# Minibinder substitutions against a Microvirga response regulator

The target is a response regulator from Microvirga, possibly a single domain of the protein.

Target sequence: MGLRQFPPKSLRQRVLVVEDELIIGAIAAEALMDAGYEVFTAASAEEAEILLRDVSVDVLFTDIDLGGEDGFELAQAALSLQPLLSVVFTSGRSRICHGLCESVGVSFLAKPYRLTELLETVERAVKATSTQ

Starting binder: MSKEELREKIGYKRFVRGELAEWINRTMREIAEEPPGSEERKKDIEKLGRLMLLYMLVLEYLIVAIPQQ

A model of the two together, with the target as the first chain:
Amino acid sequence: MGLRQFPPKSLRQRVLVVEDELIIGAIAAEALMDAGYEVFTAASAEEAEILLRDVSVDVLFTDIDLGGEDGFELAQAALSLQPLLSVVFTSGRSRICHGLCESVGVSFLAKPYRLTELLETVERAVKATSTQ
Amino acid sequence: MSKEELREKIGYKRFVRGELAEWINRTMREIAEEPPGSEERKKDIEKLGRLMLLYMLVLEYLIVAIPQQ
Repeated sequence: MGLRQFPPKSLRQRVLVVEDELIIGAIAAEALMDAGYEVFTAASAEEAEILLRDVSVDVLFTDIDLGGEDGFELAQAALSLQPLLSVVFTSGRSRICHGLCESVGVSFLAKPYRLTELLETVERAVKATSTQ
Repeated sequence: MSKEELREKIGYKRFVRGELAEWINRTMREIAEEPPGSEERKKDIEKLGRLMLLYMLVLEYLIVAIPQQ
């Protein structure tokens, strides 16, 4: 109920969900839409990069392992296209970061995650985008 | 795909099934408290339908994708 009025009178904040498993991506997208975000989805890094050339987003939410593609490389490309976006990585594995984990506007969400944790993490990421 | 990767995907889908089941139950409780005919209730009933579809897709994955080996 209260989330339907967020954001106030401005455009809804936008999240791009990149997930190669369609069911998992759809569940994340449904949770984010229910919370009031405008959500775009991509099943691959290539689809995500195409979207990022045409659509401005506040948060990139991406799996690190995109069916053999590297989510860190996607995030670097995304930041080159849209330097002010924030990134949320999700992964089922611990990984040594490739220099992005300490960057402003980058956060991690470990799998398995509760949907409340997804929403809290994206909310923090949206705030980080706003303060840039 | 390795057997370990398949086990991880199955485990995660079982976890997500639990999250969806809890979300479905919450949505049903919310609908029960909303005024009949309200726009809020109509939207929550539509949401419930989408959640149930996602739940069935996860169940289908778990039944079909798990090898009968």

All structures here are computed, and every effect on binding is a prediction drawn from them rather than a measurement.

## 1. K9→M + F15→E + K47→V

In the starting binder, K9 on helix 1 forms a salt bridge with target E21, and F15 on the same helix lies against the target loop P112, Y113 and R114. K47 on helix 2 forms a salt bridge with target D34. Introducing K9→M + F15→E + K47→V sharply decreases predicted affinity, so the starting binder remains the incumbent, the best design so far.

The variant cannot be placed on the target with confidence. It gives up charge pairing and an aromatic ring together, and any of these losses could be responsible.

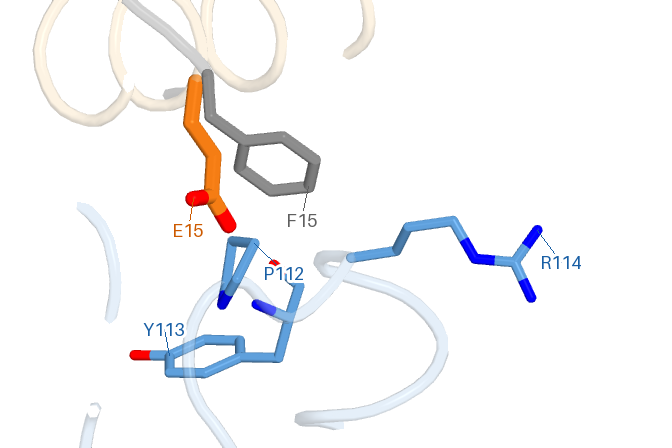
F15→E near target P112, Y113 and R114, with the variant laid onto the earlier design's pose (old side chain gray, new one orange, target residues blue). Throughout, dashed lines are the polar contacts of just the one model drawn; a bond that most other predictions lack is treated as absent in the text.

## 2. K47→S

Binder K47 both rests against and pairs its charge with D34, which sits on a target helix. It would seem from the models that K47→S leaves affinity much lower, and the lysine stays.

Again no reliable pose emerges. Serine is short and neutral, so the likely cause is that it can neither reach the aspartate nor balance its charge.

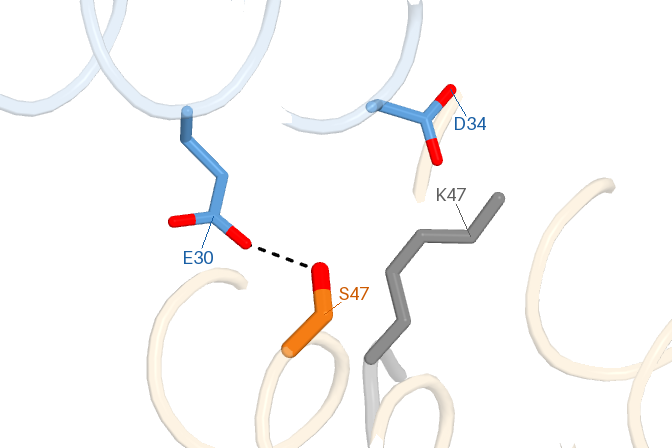
K47→S near target E30 and D34.

## 3. V16→A

V16, on binder helix 1, contacts the target's helical residue I24. The V16→A variant is predicted to bind more strongly and becomes the incumbent.

Alanine only grazes target I24 and I27, but new packing appears elsewhere: binder K13 meets target I23, and binder L54 meets target A26. Removing the branched side chain may let both binder helices settle closer to this hydrophobic face.

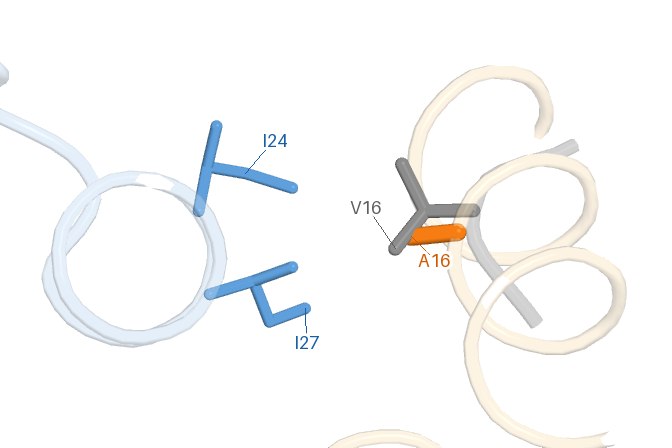
V16→A near target I24 and I27.

## 4. E19→D

E19, on binder helix 1, lies against target R114 and L115, forming a salt bridge with the arginine and a hydrogen bond to the leucine's backbone. Relative to the incumbent, E19→D is predicted to bind far worse and is not kept.

Aspartate carries the same charge on a shorter side chain and makes all the same interactions. The contacts do not explain the drop.

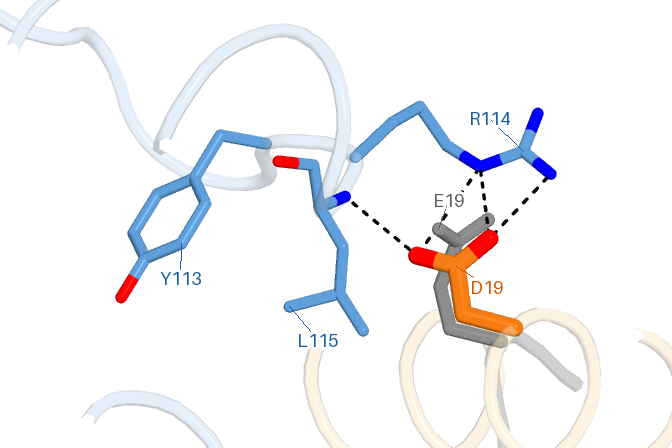
E19→D near target Y113, R114 and L115.

## 5. F15→M

The ring of binder F15 covers the target loop from P112 to R114. Introducing F15→M greatly decreases computed affinity, and the incumbent stands.

The binder adopts a different pose, in which M15 has no lasting contact with the target. Methionine is hydrophobic but flexible, and probably cannot replace the flat, rigid face that a ring offers to proline and its neighbors.

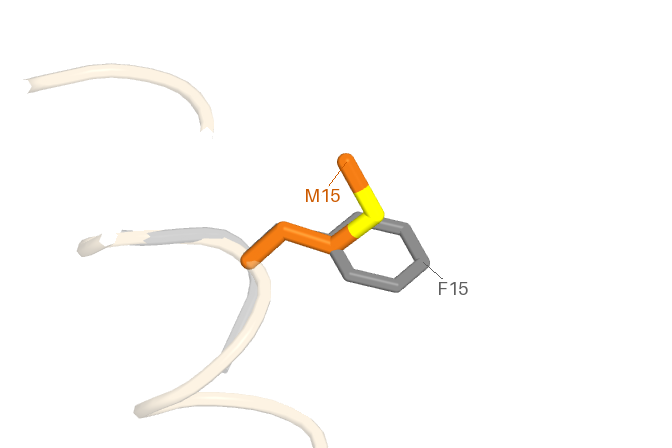
F15→M, with the old binder laid onto the new pose and no target residue close enough to draw.

## 6. W23→L

W23, on binder helix 1, spans target E30, A31 and D34 on one helix and L115 on another. It would seem that W23→L leaves predicted affinity far lower, so the tryptophan is retained.

L23 makes no stable contact and the pose shifts. Binder K13 comes away from target I23 and I24, and binder E19 loses its salt bridge to target R114. Leucine is probably too small to bridge the two helices, and the wider losses suggest that the tryptophan helps hold helix 1 in position.

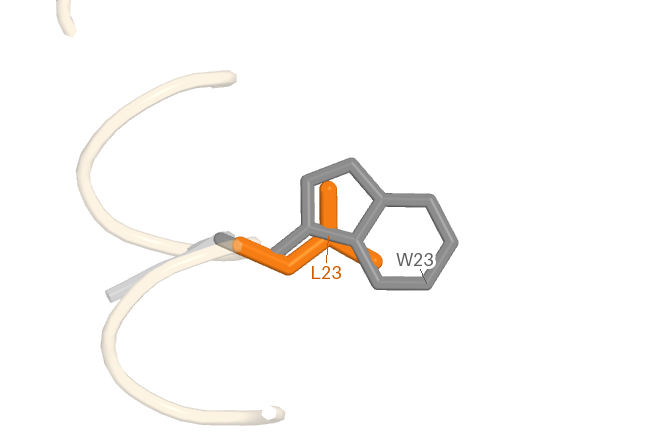
W23→L, with the old binder laid onto the new pose and no target residue near enough to appear.

## 7. F15→L

This design returns to binder F15 and its packing against target P112, Y113 and R114. The F15→L variant is expected to bind much less strongly and is discarded.

Leucine still touches the same loop, but the pose shifts, and packing is lost between binder K9 and target E21 and between binder L54 and target E30. Together with the methionine result, this suggests that the site needs the shape of a ring as well as hydrophobicity.

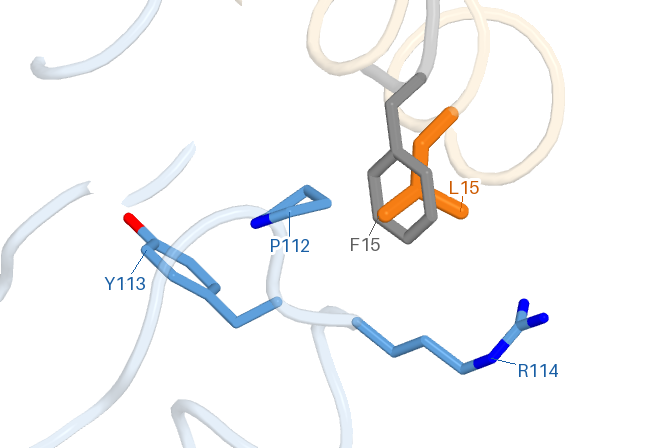
F15→L near target P112, Y113 and R114.

## 8. E19→R

Binder E19 pairs with target R114 and accepts a hydrogen bond from the backbone of target L115. Relative to the incumbent, E19→R is modeled as a far weaker binder, and the glutamate stays.

No dependable pose is found. Arginine would place a positive charge beside R114 and is unsuited to accepting the backbone hydrogen bond, which plausibly accounts for the loss.

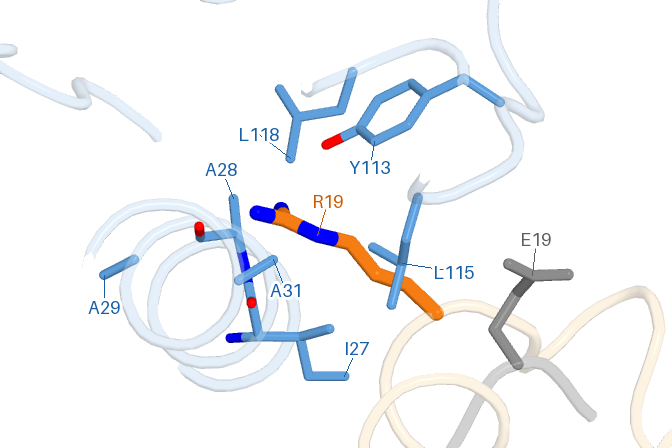
E19→R, with the variant laid onto the earlier design's pose, among target I27, A28, A29, A31, Y113, L115 and L118.

## 9. Y12→V

Y12, on binder helix 1, rests on the target loop residues K111 and P112. Introducing Y12→V increases predicted affinity, and this design takes over as the incumbent.

Valine keeps only the K111 contact, and binder K13 leaves target I23. However, binder E8 now lies against target G92 and R93 and hydrogen bonds to the R93 backbone. The smaller side chain may allow the early part of helix 1 to approach that loop.

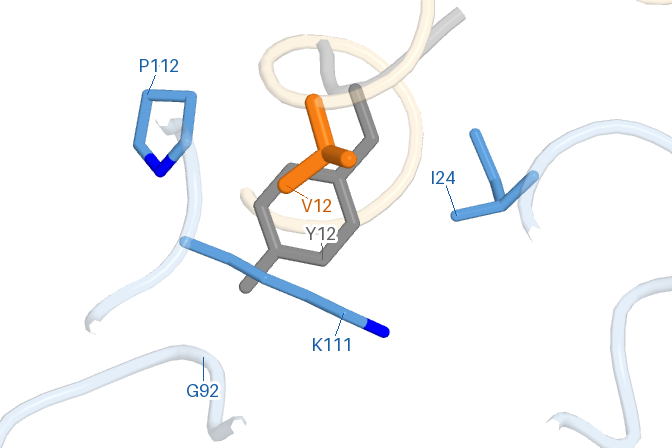
Y12→V near target I24, G92, K111 and P112.

## 10. K13→Y + E19→D + I66→L

On binder helix 1, K13 forms a salt bridge with target E21 and touches target I24, while E19 engages target R114 and L115. I66, on helix 2, has no consistent target contact. It would seem that K13→Y + E19→D + I66→L leaves computed affinity higher, and all three substitutions pass into the new incumbent.

Y13 hydrogen bonds to target E21 and covers target I23 and I24. D19 preserves the glutamate's interactions, and L66 stays out of the interface. Binder V12 gains target P112, while binder E8 loses target R93 and binder L54 loses target E30.

Tyrosine suits a site where an acid borders hydrophobic residues, but this design cannot assign the gain to any one substitution. E19→D, costly alone in design 4, is tolerated in this setting.

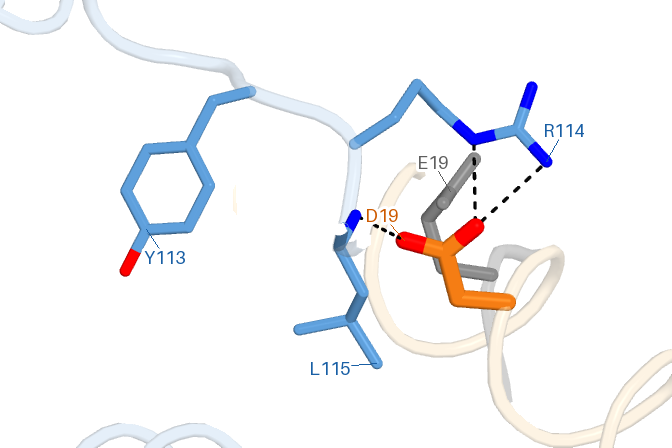
The E19→D substitution of this design, near target Y113, R114 and L115.

## 11. Y13→E

Binder Y13 offers its hydroxyl to target E21 and its ring to target I23 and I24. The Y13→E variant is predicted to bind far less strongly, so the tyrosine remains.

The model cannot settle on a pose. Glutamate probably repels E21 and covers the isoleucines poorly, whereas both lysine and tyrosine can donate a hydrogen bond to that acid.

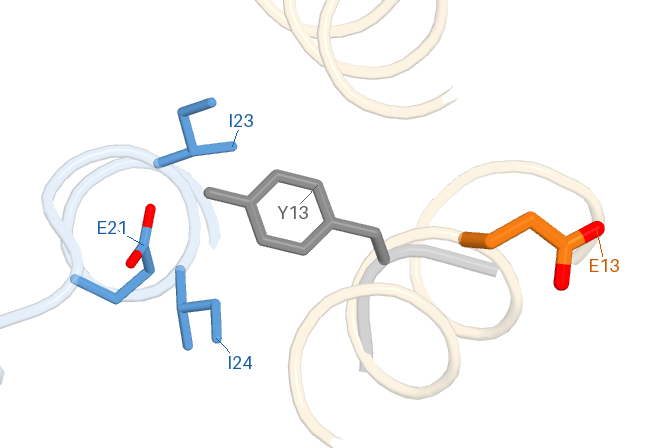
Y13→E near target E21, I23 and I24.

## 12. A16→I + D19→Y + W23→N

These substitutions run along binder helix 1, where A16 brushes target I24 and I27, D19 engages target R114 and L115, and W23 spans target E30, A31, D34 and L115. Relative to the incumbent, A16→I + D19→Y + W23→N is expected to bind much worse, and none of the three is kept.

The variant has no trustworthy pose. Added bulk at 16, a lost charge at 19 and a lost ring at 23 are all plausible causes in light of earlier designs, but they cannot be separated here.

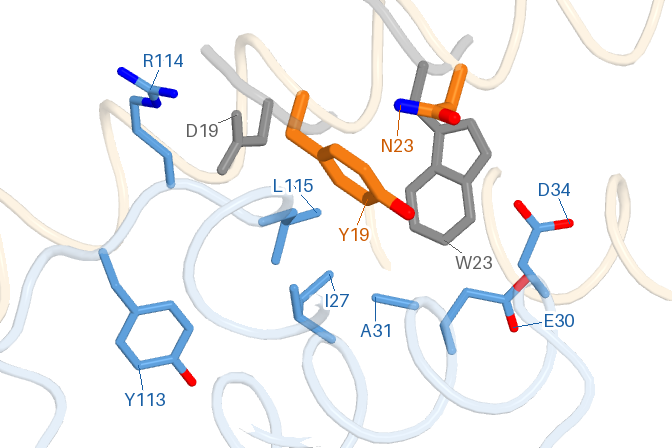
D19→Y + W23→N among target I27, E30, A31, D34, Y113, R114 and L115.

## 13. D19→E

Binder D19 holds the salt bridge to target R114 and the hydrogen bond to the target L115 backbone. Introducing D19→E leaves predicted affinity essentially unchanged, and the incumbent keeps its aspartate.

Glutamate makes the same interactions, although binder V12 slips off target P112. Either acid serves in this background, so the gain in design 10 probably comes from the other substitutions, with K13→Y the likelier source because it touches the target.

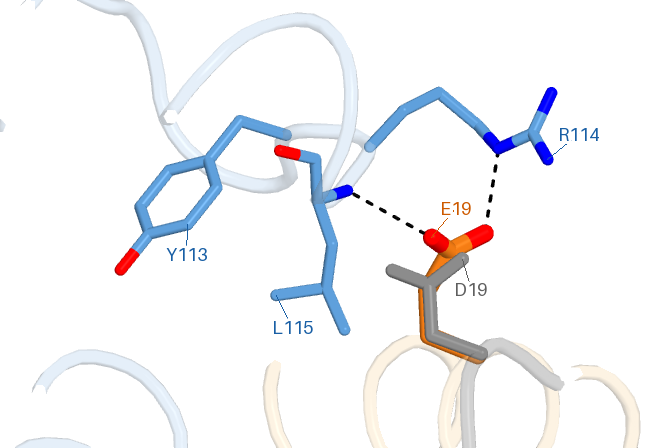
D19→E near target Y113, R114 and L115.

## 14. E30→A

The binder's own E30, on helix 1, has no persistent contact with the target. It would seem that E30→A leaves modeled affinity about where it was, and the substitution is not adopted.

Alanine makes no persistent contact either, consistent with a position that contributes little to the interface.

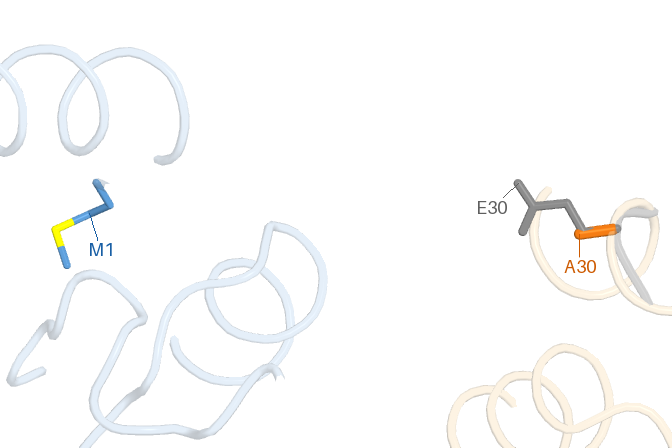
Binder E30→A, shown with target M1.

## 15. F15→Y

Binder F15 still sits against target P112, Y113 and R114. The F15→Y variant is predicted to bind about as strongly, and the incumbent retains phenylalanine.

Tyrosine lies on the same loop residues, with no evident benefit from its hydroxyl. Its success in matching phenylalanine, where methionine and leucine fall short, supports the inference that the aromatic ring is what matters.

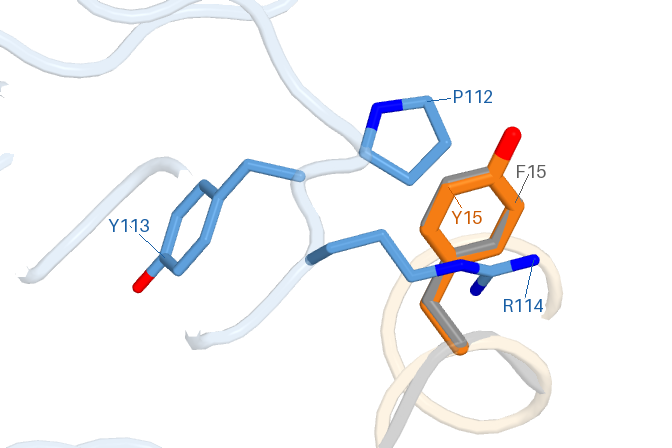
F15→Y near target P112, Y113 and R114.

## 16. E8→R

In the incumbent, E8 on binder helix 1 only skims target G92, R93 and K111. Relative to that design, E8→R is expected to bind about the same and is not carried forward.

Arginine rests on target G92, while binder K47 loses its packing against target D34. That a charge reversal has so little effect suggests position 8 is peripheral in this background.

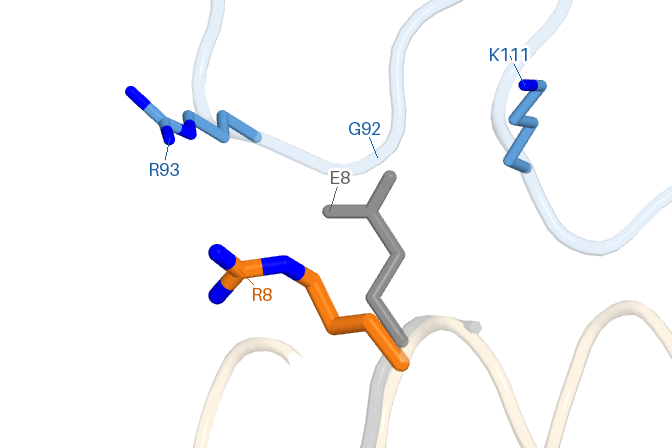
E8→R near target G92, R93 and K111.

## What the target wants

The best design overall is design 10, which carries Y12→V + K13→Y + V16→A + E19→D + I66→L. It has a confidently modeled interface and is predicted to bind far better than the starting binder.

Final binder: MSKEELREKIGVYRFARGDLAEWINRTMREIAEEPPGSEERKKDIEKLGRLMLLYMLVLEYLIVALPQQ

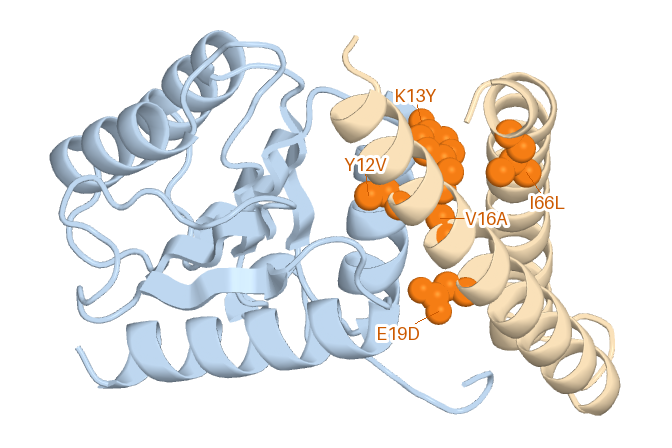
The whole final complex, with the target pale blue, the binder pale orange and the side chains that differ from the start shown as orange spheres.

The predictions favor a binder whose helix 1 is anchored by aromatic side chains. Position 15 needs phenylalanine or tyrosine against the target's P112 to R114 loop, and tryptophan at 23 bridges target A31 and its neighbors to L115. Tyrosine at 13 fits the border between target E21 and the isoleucines I23 and I24. Nearby, smaller side chains are preferred, with valine at 12 and alanine at 16. Binder L20, L54 and L57 complete the packing on target I23, A26 and I27, though none was substituted.

Around this core, the models favor complementary charges. Position 19 needs an acid for target R114 and the L115 backbone: glutamate serves in both backgrounds tested, and aspartate only in the later one. Lysine at 47 should be kept for target D34. The final model also pairs binder K9 with target E21, binder E22 with target R114 and binder R50 with target E30, although these were not tested individually. Binder positions 8 and 30 appear tolerant.

The predictions argue against replacing the rings at 15 or 23 with aliphatic side chains, cutting K47 back to a short neutral residue, or introducing like charges, whether an acid at 13 beside target E21 or a base at 19 beside target R114.